Sculpting a minibinder for a Synechococcus membrane-anchored protein

The target is a membrane-anchored protein from an unclassified Synechococcus, or possibly one domain of it: MASPSNLSQKGSLPKWRFWLPLLLQLGIVLLIPARQALTLAVGTTIYLQTAPVDPYDLLRGRYVTLGYVVARRSTLEQLPGWLPDLETPGILYLRLAPPEGDPTQPWRAIGVSREMPKDLQPEEKVLRGWFDGQQLKLGIEEFFIPEAIGDALEEDIRRYPKATRAEVKVDPWGKAALVGLWVGEHRY

The starting design is a 93-residue minibinder: DYESFAKIAKLFDEIMKKILSSLEEELKKKKKELKKAKEEGDEEKAKKLKKEIKELNDFLPKLYDFHFDVSIFNDIILLALAAEEMRKEAQNQ

The predicted pose of the binder on its target:
Amino acid sequence: MASPSNLSQKGSLPKWRFWLPLLLQLGIVLLIPARQALTLAVGTTIYLQTAPVDPYDLLRGRYVTLGYVVARRSTLEQLPGWLPDLETPGILYLRLAPPEGDPTQPWRAIGVSREMPKDLQPEEKVLRGWFDGQQLKLGIEEFFIPEAIGDALEEDIRRYPKATRAEVKVDPWGKAALVGLWVGEHRY
Amino acid sequence: DYESFAKIAKLFDEIMKKILSSLEEELKKKKKELKKAKEEGDEEKAKKLKKEIKELNDFLPKLYDFHFDVSIFNDIILLALAAEEMRKEAQNQ
């Protein structure tokens, strides 16, 4: 049958129309790694006790899913600042103090609040996350596993599940970036 | 310049706050509707509401993070622009 009529639309600014959507998409794509880089650049190293969420599900591709002791509802409920209104899902701030003695041991949760604490001591840090009613999501729940170390990491975690620590950078705004996983004295 | 960017940053913040507040209100409303549907034994409505609540709970953290991240970069840019204007004022004296 005959070709459809030519319904082409002409853009008065074809060069601008091409570049604007591309730049917007590029900006959105770059926001995530730029925010991560900011955390890594200005963050302070802390350590958090962690464990895989399901040790039998470690072969879910290229990462292990991590749970954090300080992020559990059972931990948060026992902290200073816990109020019934915190049970509603939303942003929470978790106040942390350094461990006594060895600074590479897990940091301690010492408080929780809906707002960024204003009376934070110089040695303390804050983690900002989303509380879903059961746990505080910190954005560090997935650890990428390079293929070369996957079997060794899996075996170590199964043998020493309570000796697993996440090495984390925490920036002044409360965002965390996962930089390493320790099982005992072995860093992955 | 500083004043132009500050206006845009403030507008972004206000728009995002309104969007987030509206979604939080919708979440509260759906939770009340879910409780009522369970009391009435309306299983089909309860299942639909649970799905909608889950979708909101999955989306809200991403939107809060987006607002938070952009606001941090906006603040950094504003500080840089303010420092540049103070530098120019010092040179003109």

The target's site combines helical residues (L31, A34, R35, L38), strand residues (G90, I91, R128, W130, K175) and loop residues (T88, P89, R114, D132, W173). The binder initially meets it with its second helix. Each trial swaps binder residues in the parent, meaning the best design so far. All structures and binding effects here are computed, not measured, and may be mistaken.

Problem 1. The binder's F68 rests against the target's R128 and W173, while I76 grazes target L38. What happens to predicted binding with F68→M and I76→T?

Solution. It gets much weaker, and no reliable binding arrangement emerges. Losing a flat ring beside arginine and tryptophan could explain this, though the more polar threonine may share the blame.

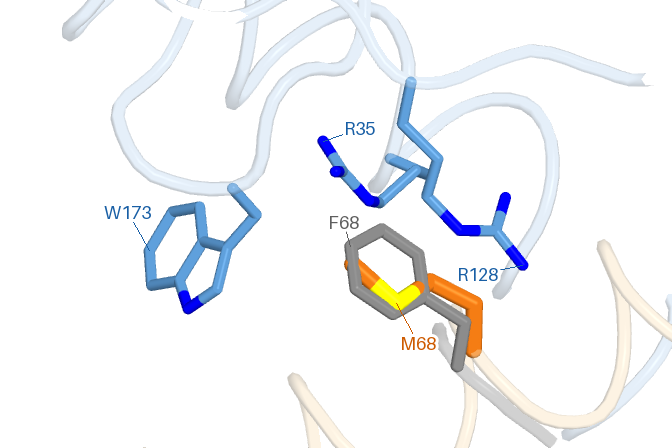
F68→M near target R35, R128 and W173, with the old side chain gray, the new one orange and target residues blue. Dashes in these pictures mark polar contacts in a single prediction; a bond that most other predictions lack is treated as absent in the text.

Problem 2. Binder Y64 lies against target I91 and W130, and binder F73 nestles among target L31, A34, R35 and L38. Does a variant with Y64→Q and F73→V retain less predicted affinity than the parent?

Solution. Yes, far less, and its placement becomes uncertain. Two aromatic rings go at once, and valine is probably too short to fill the space F73 occupies.

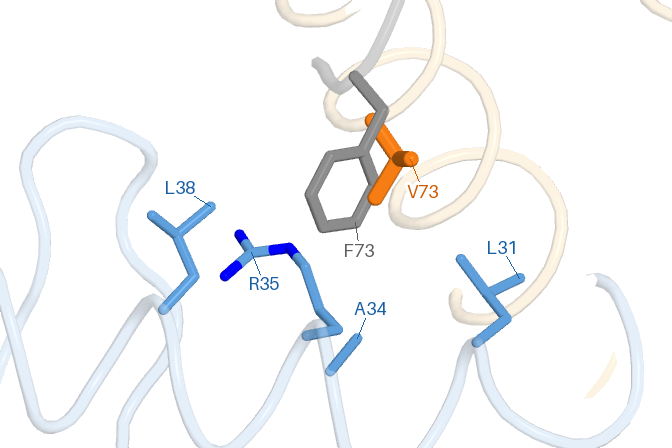
F73→V beside target L31, A34, R35 and L38.

Problem 3. K28, on the binder's first helix, has no lasting contact with the target. Is K28→R likely to make the binder stickier?

Solution. No, predicted binding is about the same. Arginine keeps the positive charge and finds no steady partner either. The parent stays.

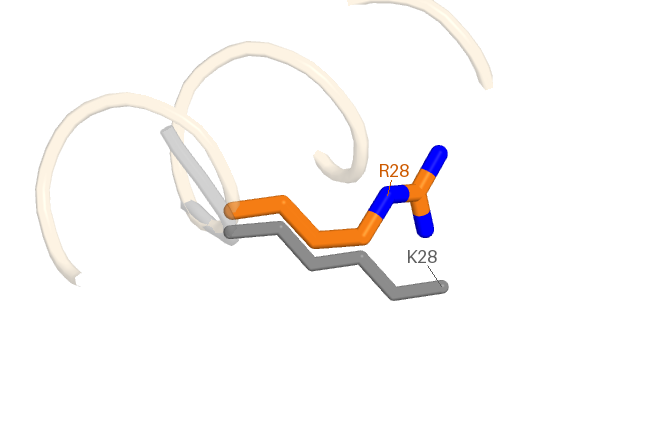
K28→R, with no target residue near enough to draw.

Problem 4. D1, at the binder's N-terminus, does not engage the target. True or false: D1→S is predicted to favor binding.

Solution. True, and this variant becomes the parent. The swap removes a negative charge, but serine makes no steady contact either, so the interface offers no explanation.

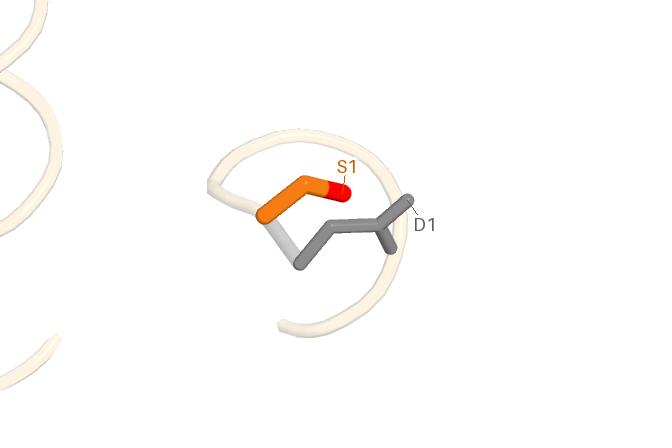
D1→S, with no target residue close enough to show.

Problem 5. Binder Y64 touches target I91 and W130, and binder I72 leans on target W173. Do Y64→A and I72→V together do anything to predicted binding?

Solution. Not really, and the parent is kept. A64 loses I91 but still touches W130 and has a backbone hydrogen bond with target R128. V72 meets target R35 as well as W173. The tyrosine ring looks dispensable, unless the valine is offsetting its loss.

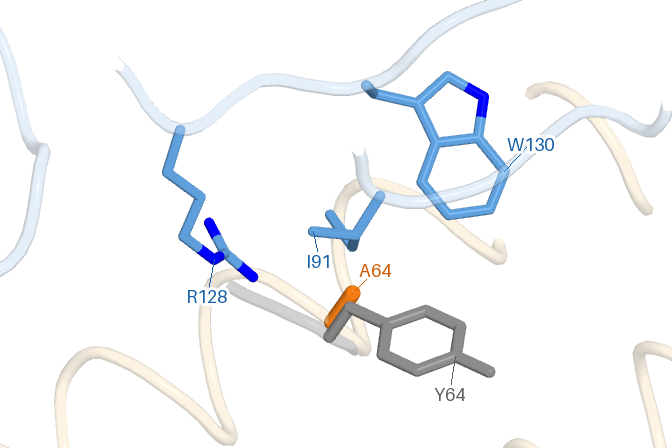
Y64→A near target I91, R128 and W130.

Problem 6. The binder's Y64, F68 and F73 cover the target's I91 and W130, its R128 and W173, and its helical patch, respectively. Would Y64→W, F68→E and F73→Q hurt the modelled grip?

Solution. Yes, severely, leaving no convincing complex. Glutamate and glutamine bring polar groups to surfaces that phenylalanine covered, a likely cost, although the three swaps cannot be separated.

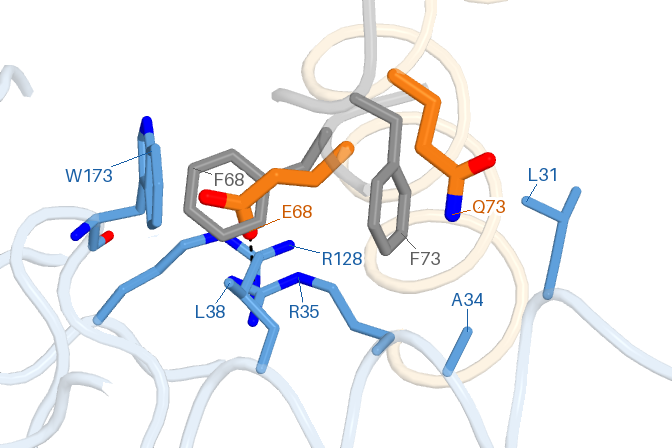
F73→Q and F68→E with target L31, A34, R35, L38, R128 and W173.

Problem 7. Binder L60 sits against target W130, and binder I72 against target W173. What happens to computed binding if we go with L60→V and I72→V?

Solution. It is roughly unchanged, so neither swap is kept. V60 still reaches W130, V72 again adds target R35, and binder D69 gains a salt bridge to target K175. Both positions seem to tolerate a smaller hydrophobic side chain.

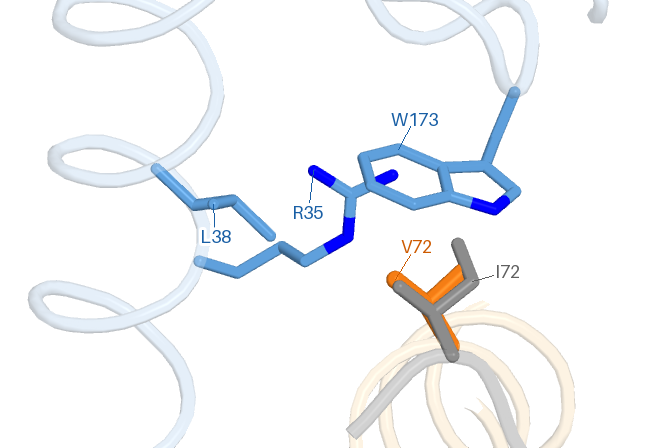
I72→V among target R35, L38 and W173.

Problem 8. Binder F73 spans target L31, A34, R35 and L38. Does the F73→L variant retain less predicted affinity than the parent?

Solution. Yes, it retains less. Leucine holds on to L31 alone. This single swap suggests that being hydrophobic is not enough here, and that the ring's breadth is needed to cover the patch.

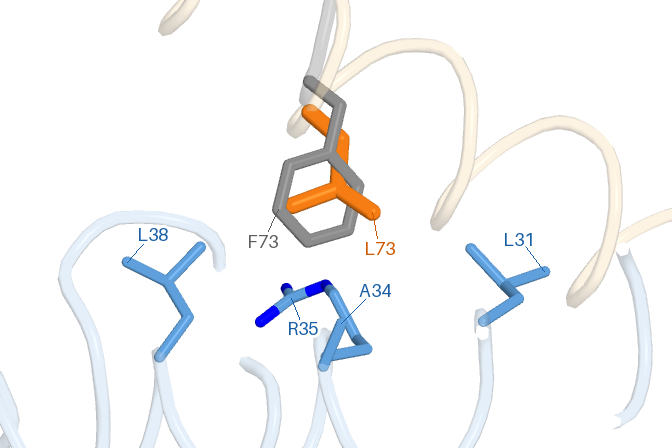
F73→L facing target L31, A34, R35 and L38.

Problem 9. Binder F68 contacts target R128 and W173, and F73 fills the patch on the target's helix. Are F68→E and F73→Y likely to make the binder stickier?

Solution. No, it is predicted to be far less sticky, with no dependable docking. Glutamate might pair with R128 but gives up the ring against W173, while tyrosine's hydroxyl may fit poorly in a greasy patch. Either could be responsible.

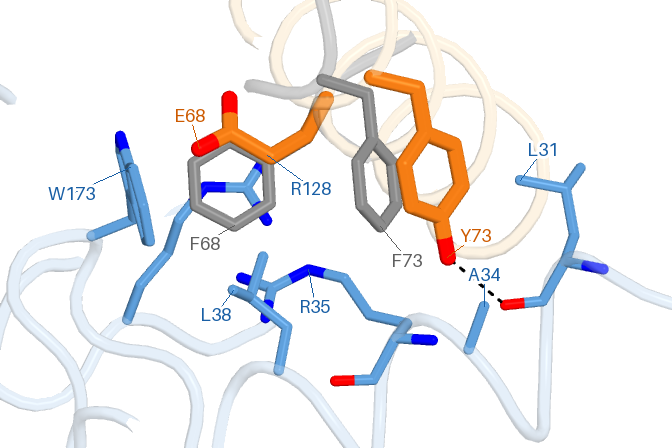
F73→Y and F68→E alongside target L31, A34, R35, L38, R128 and W173.

Problem 10. The binder's F66 and V70 both press on target L31. True or false: F66→K with V70→S would favor binding in the model.

Solution. False; the pair is predicted to disfavor it heavily. K66 only brushes target I32, S70 has no steady contact, and binder D69 also slips off L31. Charged and polar side chains probably make a poor cover for that leucine.

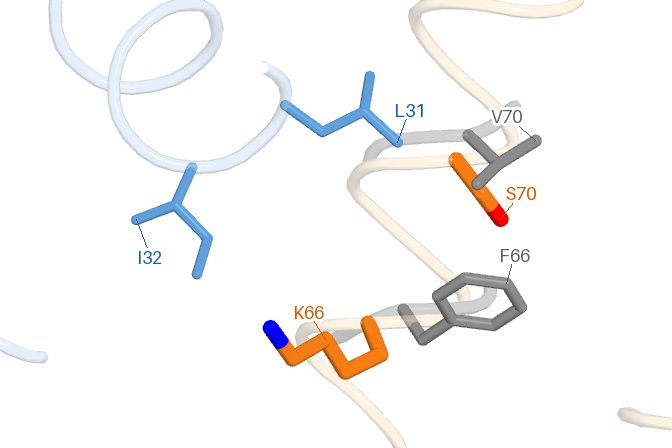
F66→K and V70→S near target L31 and I32.

Problem 11. Binder P61 touches target W130, and F73 sits in the patch between target L31 and L38. Do P61→K and F73→Q do anything to predicted binding?

Solution. Yes, they weaken it greatly, and the binder cannot be placed with confidence. A polar amide in F73's hydrophobic seat is a plausible cause, leaving the lysine's own effect unknown.

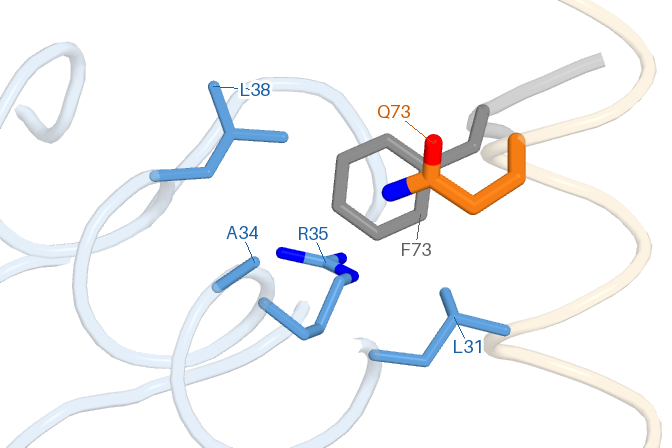
F73→Q next to target L31, A34, R35 and L38.

Problem 12. Binder F73 lies across target L31, A34, R35 and L38. Would F73→H alone hurt the predicted grip?

Solution. Yes, badly, and no trustworthy arrangement remains. Histidine is aromatic but smaller and more polar. Taken with the milder loss for leucine, this suggests the patch needs both size and hydrophobicity.

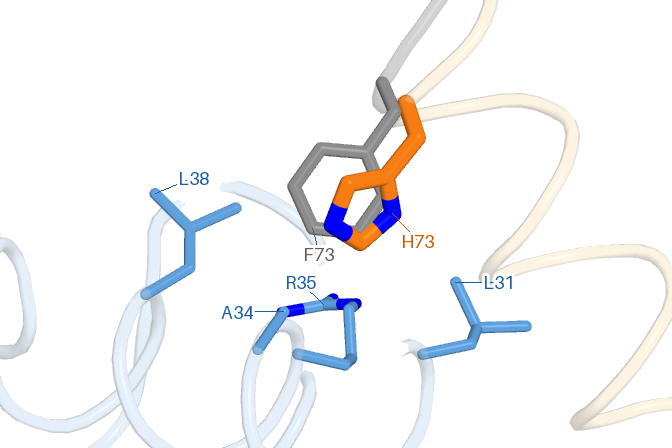
F73→H amid target L31, A34, R35 and L38.

Problem 13. Binder D69 touches target L31 and R35, forming a salt bridge with the latter, and F73 covers the adjoining patch. What happens to modelled binding with D69→R and F73→L?

Solution. It gets much weaker, with no settled binding mode. F73→L alone costs less, so D69→R appears to add harm, probably by trading attraction to R35 for repulsion.

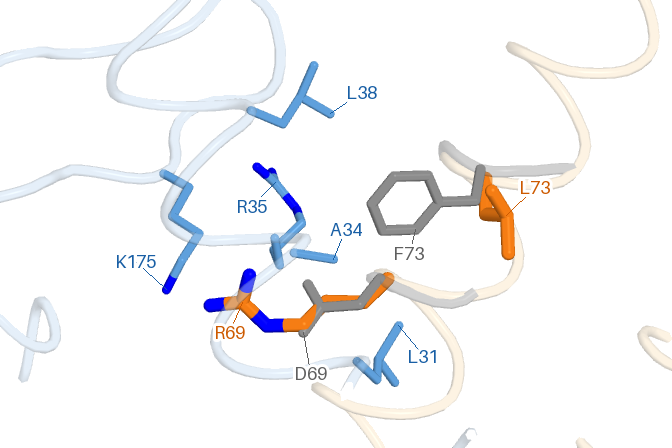
D69→R and F73→L, laid onto the parent's pose, with target L31, A34, R35, L38 and K175.

Problem 14. Binder E24 and D75 have no steady target partners, while I72 touches target W173. Does a variant with E24→I, I72→V and D75→E retain less predicted affinity than the parent?

Solution. No, it holds more, and all three swaps carry forward. I24 skims target P89 and W130, V72 touches target R35 and W173, and the longer E75 hydrogen-bonds to W173. Elsewhere, binder L27 meets target P89, binder K28 forms a salt bridge with target E87, and binder F68 reaches target K175. Drawing in the first helix may help, as may the new hydrogen bond, but no swap is isolated.

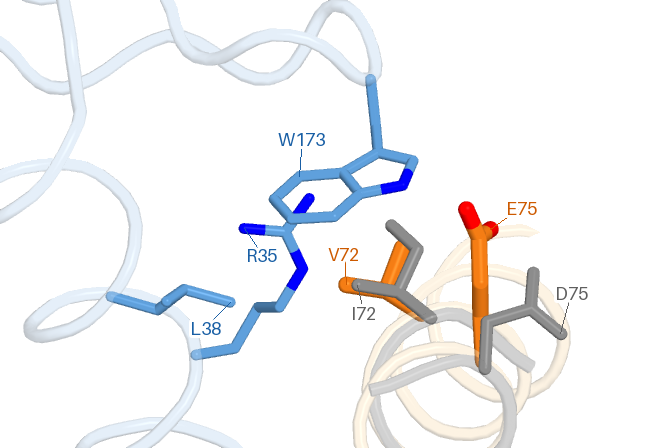
I72→V and D75→E beside target R35, L38 and W173.

Problem 15. Binder L60 contacts target W130, F68 contacts target R128, W173 and K175, and V70 contacts target L31. Are L60→A, F68→V and V70→A likely to make the binder stickier?

Solution. No, predicted binding falls sharply. A60 still touches W130, but V68 keeps only R128 and A70 scarcely reaches L31. Binder K28 loses target E87 and binder I76 loses target L38, although binder D69 gains a salt bridge to K175. Shrinking three side chains probably leaves the interface underfilled.

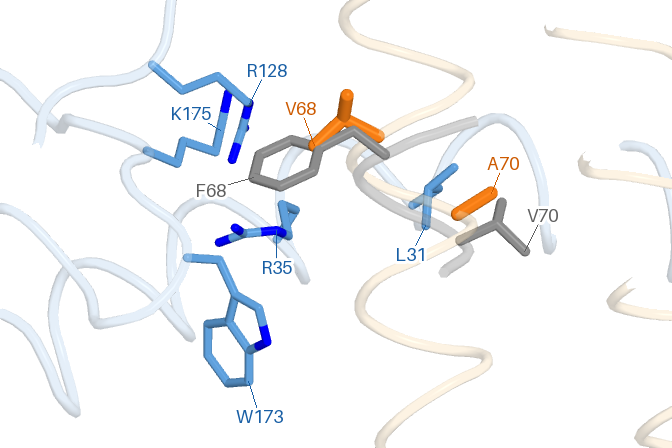
F68→V and V70→A with target L31, R35, R128, W173 and K175.

Problem 16. Binder K28 forms a salt bridge with target E87, and binder K31 hydrogen-bonds to the backbone of target T88. True or false: K28→R with K31→V is predicted to favor binding.

Solution. True, and both swaps are kept. R28 lies along target T88 and P89, hydrogen-bonding to T88 and the P89 backbone, despite nearing the positive target R114. V31 rests on P89, while binder I24 and L27 settle against target W130 and binder N57 hydrogen-bonds to it. A snugger first helix may explain the gain. K28→R alone was neutral in an earlier parent, so it may depend on the swaps around it.

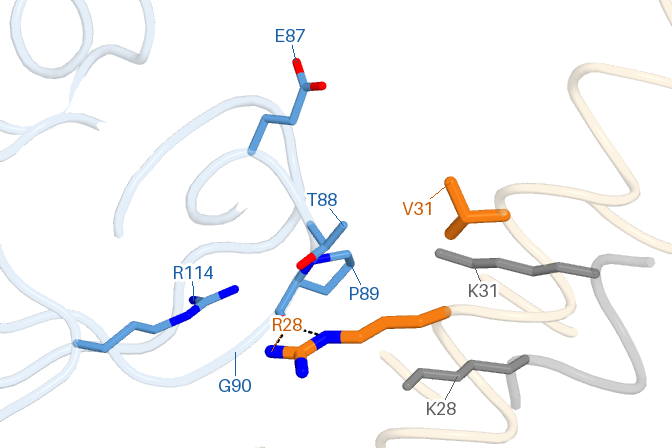
K28→R and K31→V near target E87, T88, P89, G90 and R114.

This last variant is the best overall, predicted to bind far better than the start through a confidently modelled interface. It carries D1→S, E24→I, K28→R, K31→V, I72→V and D75→E: SYESFAKIAKLFDEIMKKILSSLIEELRKKVKELKKAKEEGDEEKAKKLKKEIKELNDFLPKLYDFHFDVSVFNEIILLALAAEEMRKEAQNQ

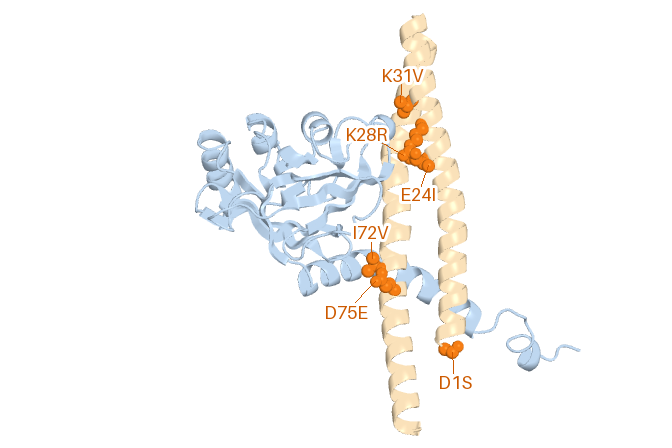
The final complex, with the target pale blue, the binder pale orange and side chains that differ from the start as orange spheres.

So what does this target want? The predictions favor a hydrophobic core on the binder's second helix. The clearest case is F73 over target L31, A34, R35 and L38, where neither leucine nor histidine substitutes. They also favor keeping F68 against target R128 and W173, F66 and V70 on target L31, and an acidic D69 facing target R35, though these were only changed in combinations. Binder positions 60, 64 and 72 appear to accept smaller nonpolar residues.

Around that core, the favored design places hydrophobic I24, L27 and V31 on target P89 and W130, with hydrogen bonds from binder R28 to the target's T88 loop and between binder E75 and target W173. The predictions argue against polar residues on the hydrophobic patches, a positive charge at binder position 69, and shrinking several packed side chains at once.